Mutating a nanobody against zebrafish thioredoxin domain-containing protein 17

The target is thioredoxin domain-containing protein 17 from Danio rerio: MSKYEEVAVHGYEEFCKAVSDRKGKEIFAYFSGDKDEHGKSWCPDCVKAEPVVRAELPHLPEGTVFIYCQVGDRPYWKDSNNDFKKTLKLTGVPTLLRYGTPQKLVEEECFKADLVRMMFTED

The starting nanobody, numbered sequentially rather than by an antibody scheme: QVQLQESGGGLVQAGGSLRLSCTTSGFTGRILTLSWFRQAPGEEREFVGAIWVPLGNTDYADSVEGRFTISRDNAKNTFYLQMNSLKTEDTAVYYCARRRRGALDGENIGITYVWGQGTQVTVSS

Computed backbone of the complex, before any changes:
Amino acid sequence: MSKYEEVAVHGYEEFCKAVSDRKGKEIFAYFSGDKDEHGKSWCPDCVKAEPVVRAELPHLPEGTVFIYCQVGDRPYWKDSNNDFKKTLKLTGVPTLLRYGTPQKLVEEECFKADLVRMMFTED
Amino acid sequence: QVQLQESGGGLVQAGGSLRLSCTTSGFTGRILTLSWFRQAPGEEREFVGAIWVPLGNTDYADSVEGRFTISRDNAKNTFYLQMNSLKTEDTAVYYCARRRRGALDGENIGITYVWGQGTQVTVSS
């Protein structure tokens, strides 16, 4: 079983701090629309993608960091000037990416278990 | 014995175009991410761009975005760097590289990547 560190953050500033605290670590990040009090994201694709992504987490290399980031509520996300879109160039939620690389899955691509596993297990 | 070999470098006038090739051989695992770096005299190696093959996603350094394009020949073990609108600042030795298995992010890039031999690109004014 792979030993990876999971970190849950809310919003852009917490995301950036989580990354900076883990310099030198391999980081995969999952970006989701915020969950309500019942644990359900406002983003239907995020609701669908999360179980797929979580099923593949055991394939992460040992010592890897997985950051689960709630990006904000729907009005914040729809603002084209939000920090995630401006700085990380995110185009949609959900997004699963390997930080600092072109390895990125967006929206329905995050439901494809084979793509998620390819990303987590690429040499 | 994984090997990367760049070719296609040369002398070109500013504003011109050049296409570099990176041939991969001896590799039995999955190479799904291929990177390009460059090094000008007296400088450290600088990231140029990378491609993730499964979806064709690319990432480029700001200094080359919109001018350089990375692609792959699906029938061959060859990756390309198409360089358009070349500037004298683009003069450098260009390397293709793959991330070494088990390398840590933020470590020395010399040991993080497996490197080709490099190909010289010289852009004259």

All structures and changes in binding described here are predictions, not measurements.

Trial 1 changes the binder's Leu34 to Ile in CDR1, Trp52 to Gly in CDR2 and Glu107 to Asp in CDR3. Only Trp52 has steady contacts, lying against target Pro102, Gln103, Leu105 and Met119 and hydrogen bonding to Glu122. Predicted binding is about the same, so the starting design remains the current lead. Gly52 only grazes the target, but the binder shifts and its Arg30 reaches target Asp114, Met118 and Glu122, which may offset the missing ring.

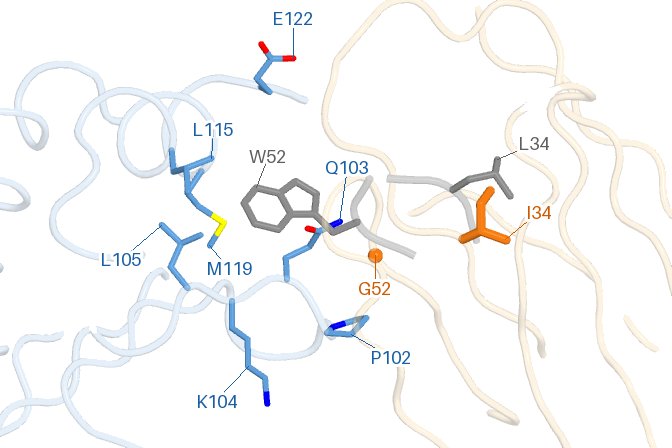
Trp52 to Gly and Leu34 to Ile, with old side chains gray, new ones orange, and target residues including Pro102, Gln103 and Met119 blue. These views use one predicted model apiece and draw its polar contacts as dashes; the description keeps to bonds found in a majority of the models.

Trial 2 mutates Asn57 to Tyr in CDR2, where the asparagine hydrogen bonds to the target backbone at Pro102 and Lys104. This is predicted to boost binding and becomes the current lead. Tyr57 rests against both residues and also reaches target Glu109 with a hydrogen bond. Its long, hydroxyl-tipped side chain probably spans a gap that asparagine cannot.

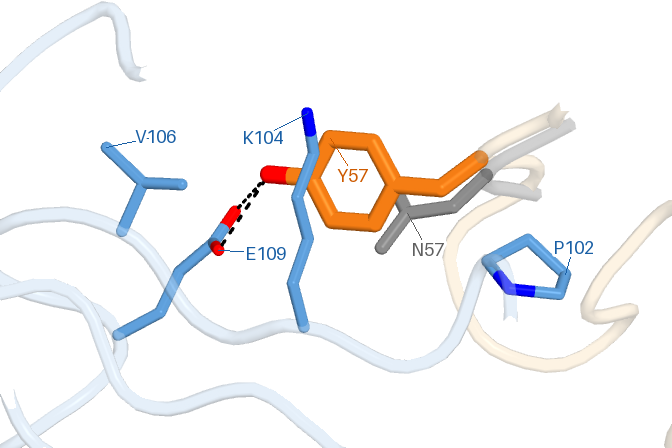
Asn57 to Tyr, with target Pro102, Lys104 and Glu109.

Trial 3 changes Asp105 to His in CDR3. The aspartate touches target Gly24, Lys25 and the similarly charged Glu26. Predicted binding hardly moves, and the mutation is dropped. Histidine keeps these neighbors and adds a backbone hydrogen bond to Glu26, but binder Trp52 loses target Glu122, so gains and losses may cancel.

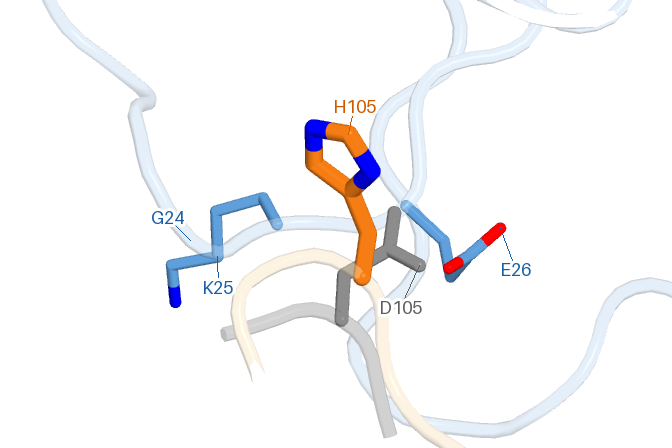
Asp105 to His, with target Gly24, Lys25 and Glu26.

Trial 4 makes Thr33 to Asn in CDR1, replacing a residue that hydrogen bonds to target Gln103 and Glu122. The variant is a better predicted binder and takes over as the current lead. Asn33 merely brushes target Arg98 and Asp123, while binder Arg99 gains contact with target Thr101. These contacts do not clearly explain the gain.

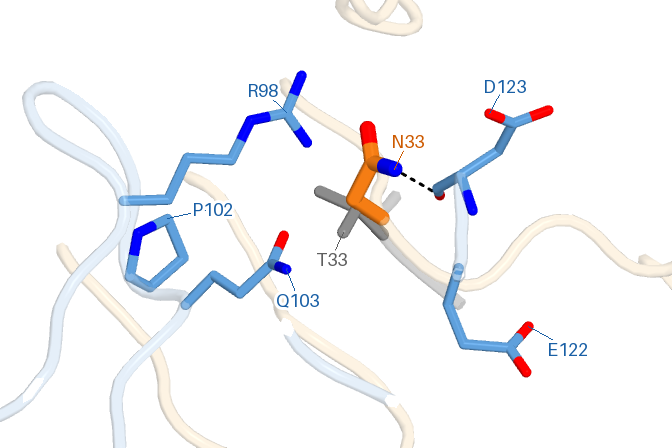
Thr33 to Asn, with target Arg98, Gln103, Glu122 and Asp123.

Trial 5 tests binder Asp105 to Asn, where the aspartate now only skims target Lys23 and Gly24. Predicted binding is weaker, so Asp105 stays. Asn105 hydrogen bonds to the target backbone at Arg22, Gly24 and Lys25, but binder Tyr57 leaves target Pro102. New bonds in one loop may come at the cost of packing in another.

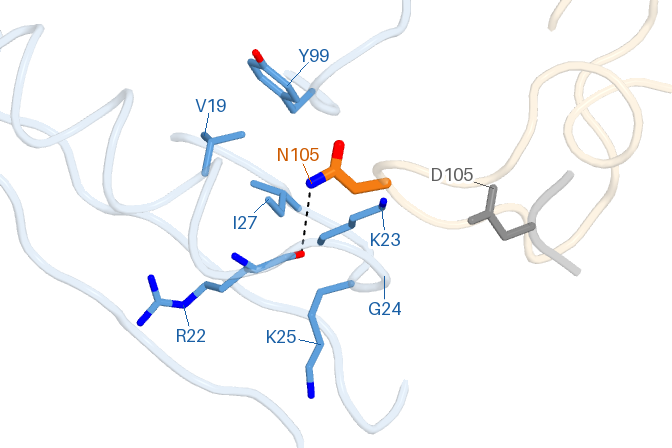
Asp105 to Asn, with the old binder overlaid on the new pose near target Arg22, Gly24 and Lys25.

Trial 6 combines Trp52 to Phe with the CDR3 mutations Arg99 to Pro and Tyr113 to Trp. Trp52 covers target Pro102, Gln103, Leu105, Met118 and Met119, Arg99 touches target Thr101, and Tyr113 has no steady partner. The predicted effect is strongly negative, and none is kept. The pose shifts, Phe52 retains only Gln103 and Met118, and binder Tyr57 loses its hydrogen bond to target Glu109. The smaller ring may contribute, but its effect cannot be separated from the others.

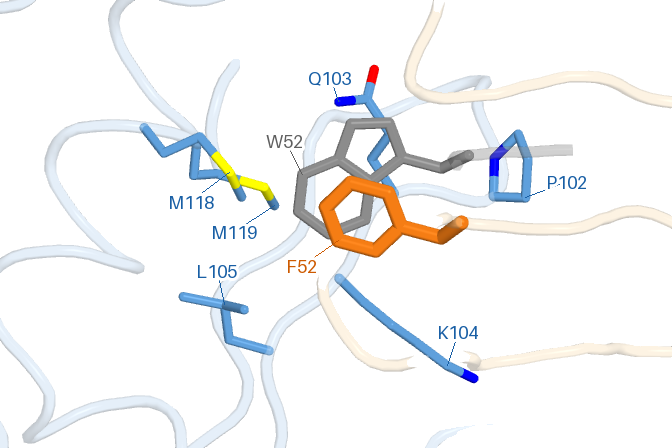
Trp52 to Phe, with target Pro102, Gln103, Leu105, Met118 and Met119.

Trial 7 makes Glu107 to Asp alone, at a binder position with no lasting target contact. Predicted binding is essentially unchanged, and the current lead stands. Asp107 forms a salt bridge with target Lys23, perhaps worth little because water competes for both charges.

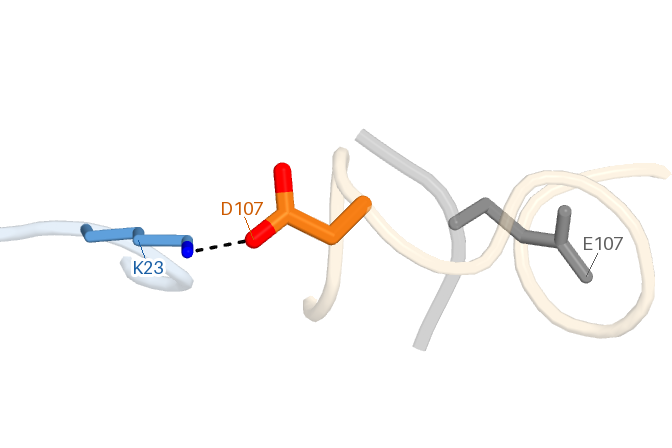
Glu107 to Asp, with target Lys23.

Trial 8 changes binder Tyr57 to Asn, where the tyrosine meets target Pro102, Lys104 and Glu109. The variant scores below the current lead and is discarded. Asparagine recovers its bonds to the target backbone but misses Glu109, supporting the idea that reach matters here.

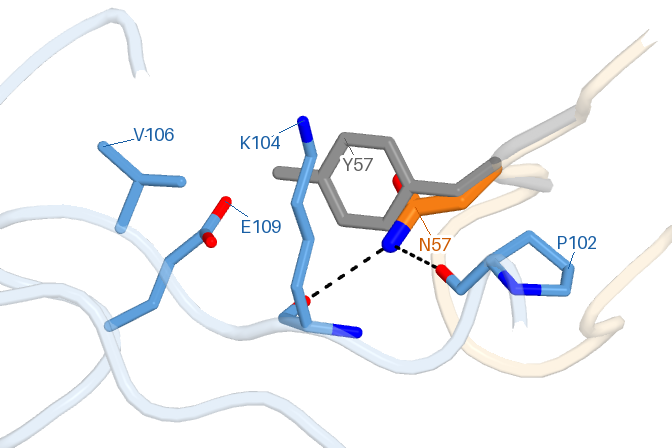
Tyr57 to Asn, with target Pro102, Lys104 and Glu109.

Trial 9 mutates Gly106 to Val in CDR3, where the glycine has no steady contact. Predicted binding is stronger, giving a new current lead. Val106 nestles against target Gly24, Lys25 and Glu26, and its backbone hydrogen bonds to that of Gly24. Valine adds packing surface and, being less flexible than glycine, may hold the loop in a suitable shape.

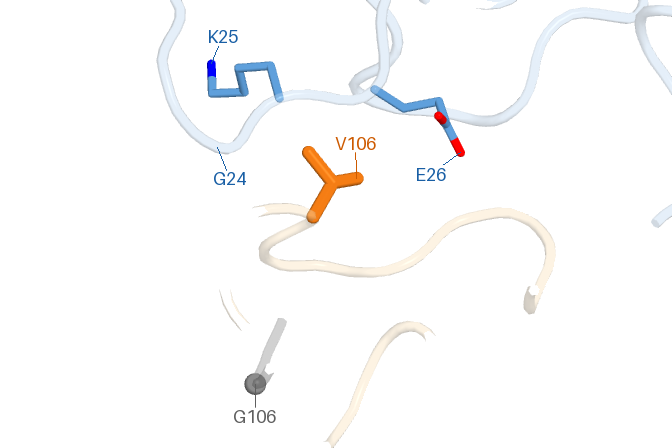
Gly106 to Val, with the old binder overlaid on the new pose near target Gly24, Lys25 and Glu26.

Trial 10 alters CDR2 with Trp52 to Asn, Leu55 to His and Tyr57 to Trp. On the target, the tryptophan touches Pro102, Gln103, Leu105 and Met119, the leucine Glu109, and the tyrosine Pro102, Lys104 and Glu109. The result is a far poorer predicted binder and is set aside. It cannot be placed reliably on the target, so there are no contacts to interpret, and no single mutation can be blamed.

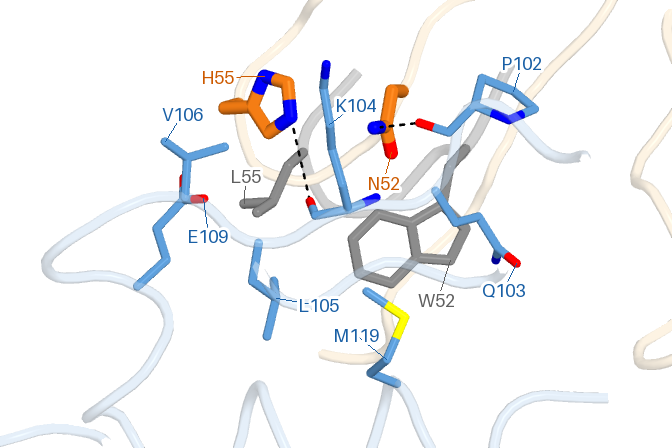
Trp52 to Asn and Leu55 to His, with target Pro102, Leu105, Glu109 and Met119.

Trial 11 revisits binder Glu107 to Asp, now that the glutamate lies against target Lys23 and Gly24. It scores level with the current lead and is not adopted. Asp107 trades that packing for a hydrogen bond to the Gly24 backbone, apparently an even exchange.

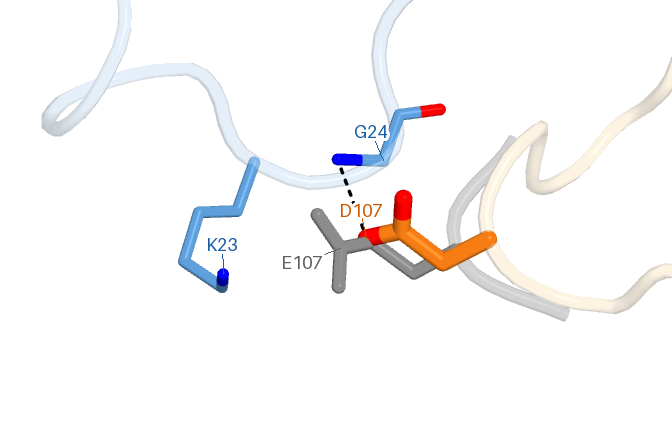
Glu107 to Asp, with target Lys23 and Gly24.

Trial 12 joins Asp59 to Met in CDR2 with Asp105 to Asn and Glu107 to Asp. Asp59 touches target Pro102, Asp105 grazes target Gly24, and Glu107 meets target Lys23 and Gly24. The predicted effect is slightly positive, and all three enter the current lead. Met59 stretches across target Gly100, Thr101 and Pro102, Asn105 still grazes Gly24, and Asp107 bonds to the Gly24 backbone. Methionine's broader nonpolar contact is a plausible cause, though it is not tested alone.

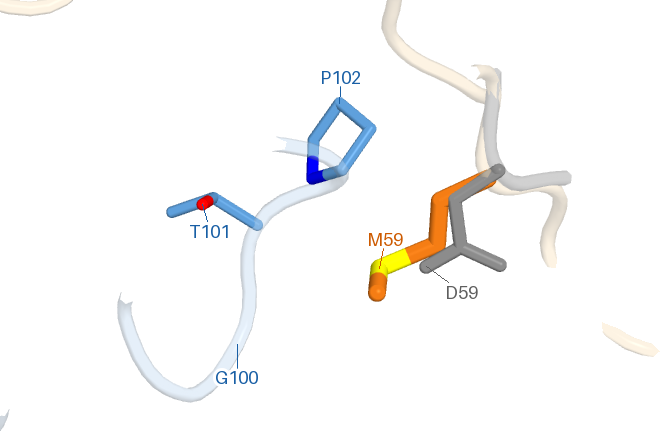
Asp59 to Met, with target Gly100, Thr101 and Pro102.

Trial 13 changes binder Asn33 to Thr. By now the asparagine hydrogen bonds to target Gln103 and the backbone of Asp123. Predicted binding is much the same, so Asn33 remains. Threonine bonds to target Gln103 and Glu122, as it did originally. Asparagine's earlier advantage seems to depend on the rest of the binder.

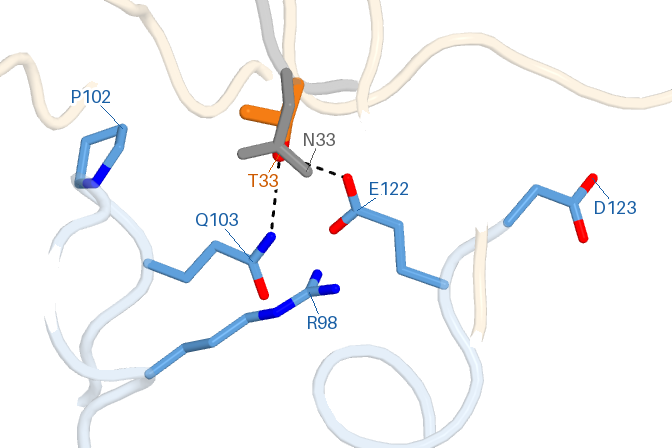
Asn33 to Thr, with target Gln103, Glu122 and Asp123.

Trial 14 makes binder Val106 to Asp, where the valine sits against target Gly24, Lys25 and Glu26. The mutation is predicted to diminish binding and is rejected. Asp106 holds no steady contact, and binder Arg99 loses its salt bridge to target Glu26. A negative charge is probably unwelcome so near that glutamate.

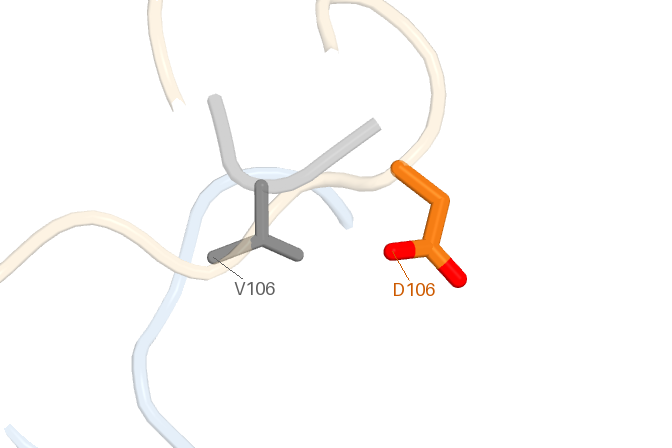
Val106 to Asp, with the old binder overlaid on the new pose and no target residue close enough to draw.

Trial 15 mutates binder Trp52 to Leu, where the ring spans target Pro102, Gln103, Leu105, Met118 and Met119. Predicted binding is far weaker, and Trp52 stays. No dependable pose emerges, but the single mutation suggests that hydrophobicity is not enough and that this arrangement needs the broad ring. Glycine may have been tolerated in trial 1 because that earlier binder shifted and found other contacts.

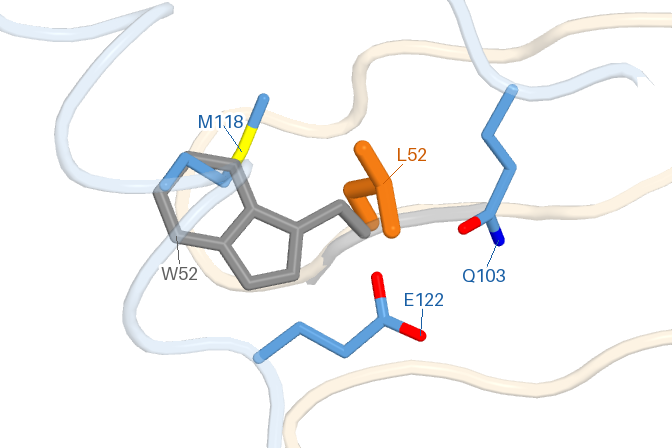
Trp52 to Leu, with the old binder overlaid on the new pose near target Gln103, Met118 and Glu122.

Trial 16 tests binder Tyr57 to Gln, where the tyrosine lies along target Pro102 and Lys104 and hydrogen bonds to Glu109. The variant scores below the current lead and is not kept. Glutamine touches Pro102 and bonds to the Lys104 backbone but, like asparagine, misses Glu109, which likely accounts for part of the loss.

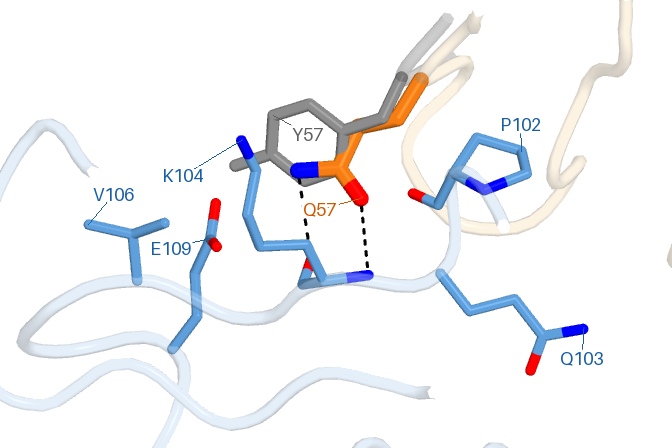
Tyr57 to Gln, with target Pro102, Lys104 and Glu109.

The best design overall comes from trial 12 and is a far better predicted binder than the start. It carries Thr33 to Asn, Asn57 to Tyr, Asp59 to Met, Asp105 to Asn, Gly106 to Val and Glu107 to Asp, and its interface is modelled with confidence.

Its sequence is: QVQLQESGGGLVQAGGSLRLSCTTSGFTGRILNLSWFRQAPGEEREFVGAIWVPLGYTMYADSVEGRFTISRDNAKNTFYLQMNSLKTEDTAVYYCARRRRGALNVDNIGITYVWGQGTQVTVSS

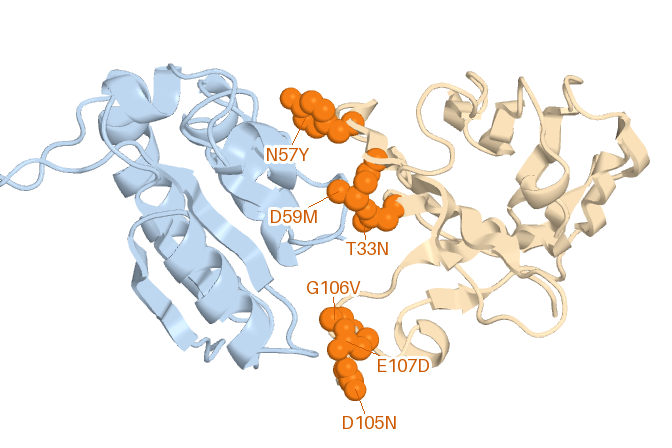
The final complex, with the target pale blue, the binder pale orange, and side chains that differ from the start as orange spheres.

Against this target, the predictions favor two aromatic residues in the binder's CDR2. Tryptophan at 52 covers the largely nonpolar target patch of Pro102, Leu105, Met118 and Met119, and tyrosine at 57 packs along target Pro102 and Lys104 while bonding to Glu109. In CDR3 they favor valine at 106, against target Gly24 through Glu26. Binder Arg99 pairs with target Glu26 and binder Arg101 holds the target's C-terminal end, though neither is tested alone. Methionine at binder position 59 may help slightly, while 33 ultimately accepts Asn or Thr and 107 either acidic residue. The predictions disfavor shrinking Trp52 in this pose, an amide side chain at 57, and glycine or aspartate at 106. Extra hydrogen bonds or salt bridges from 105 and 107 bring no predicted gain by themselves.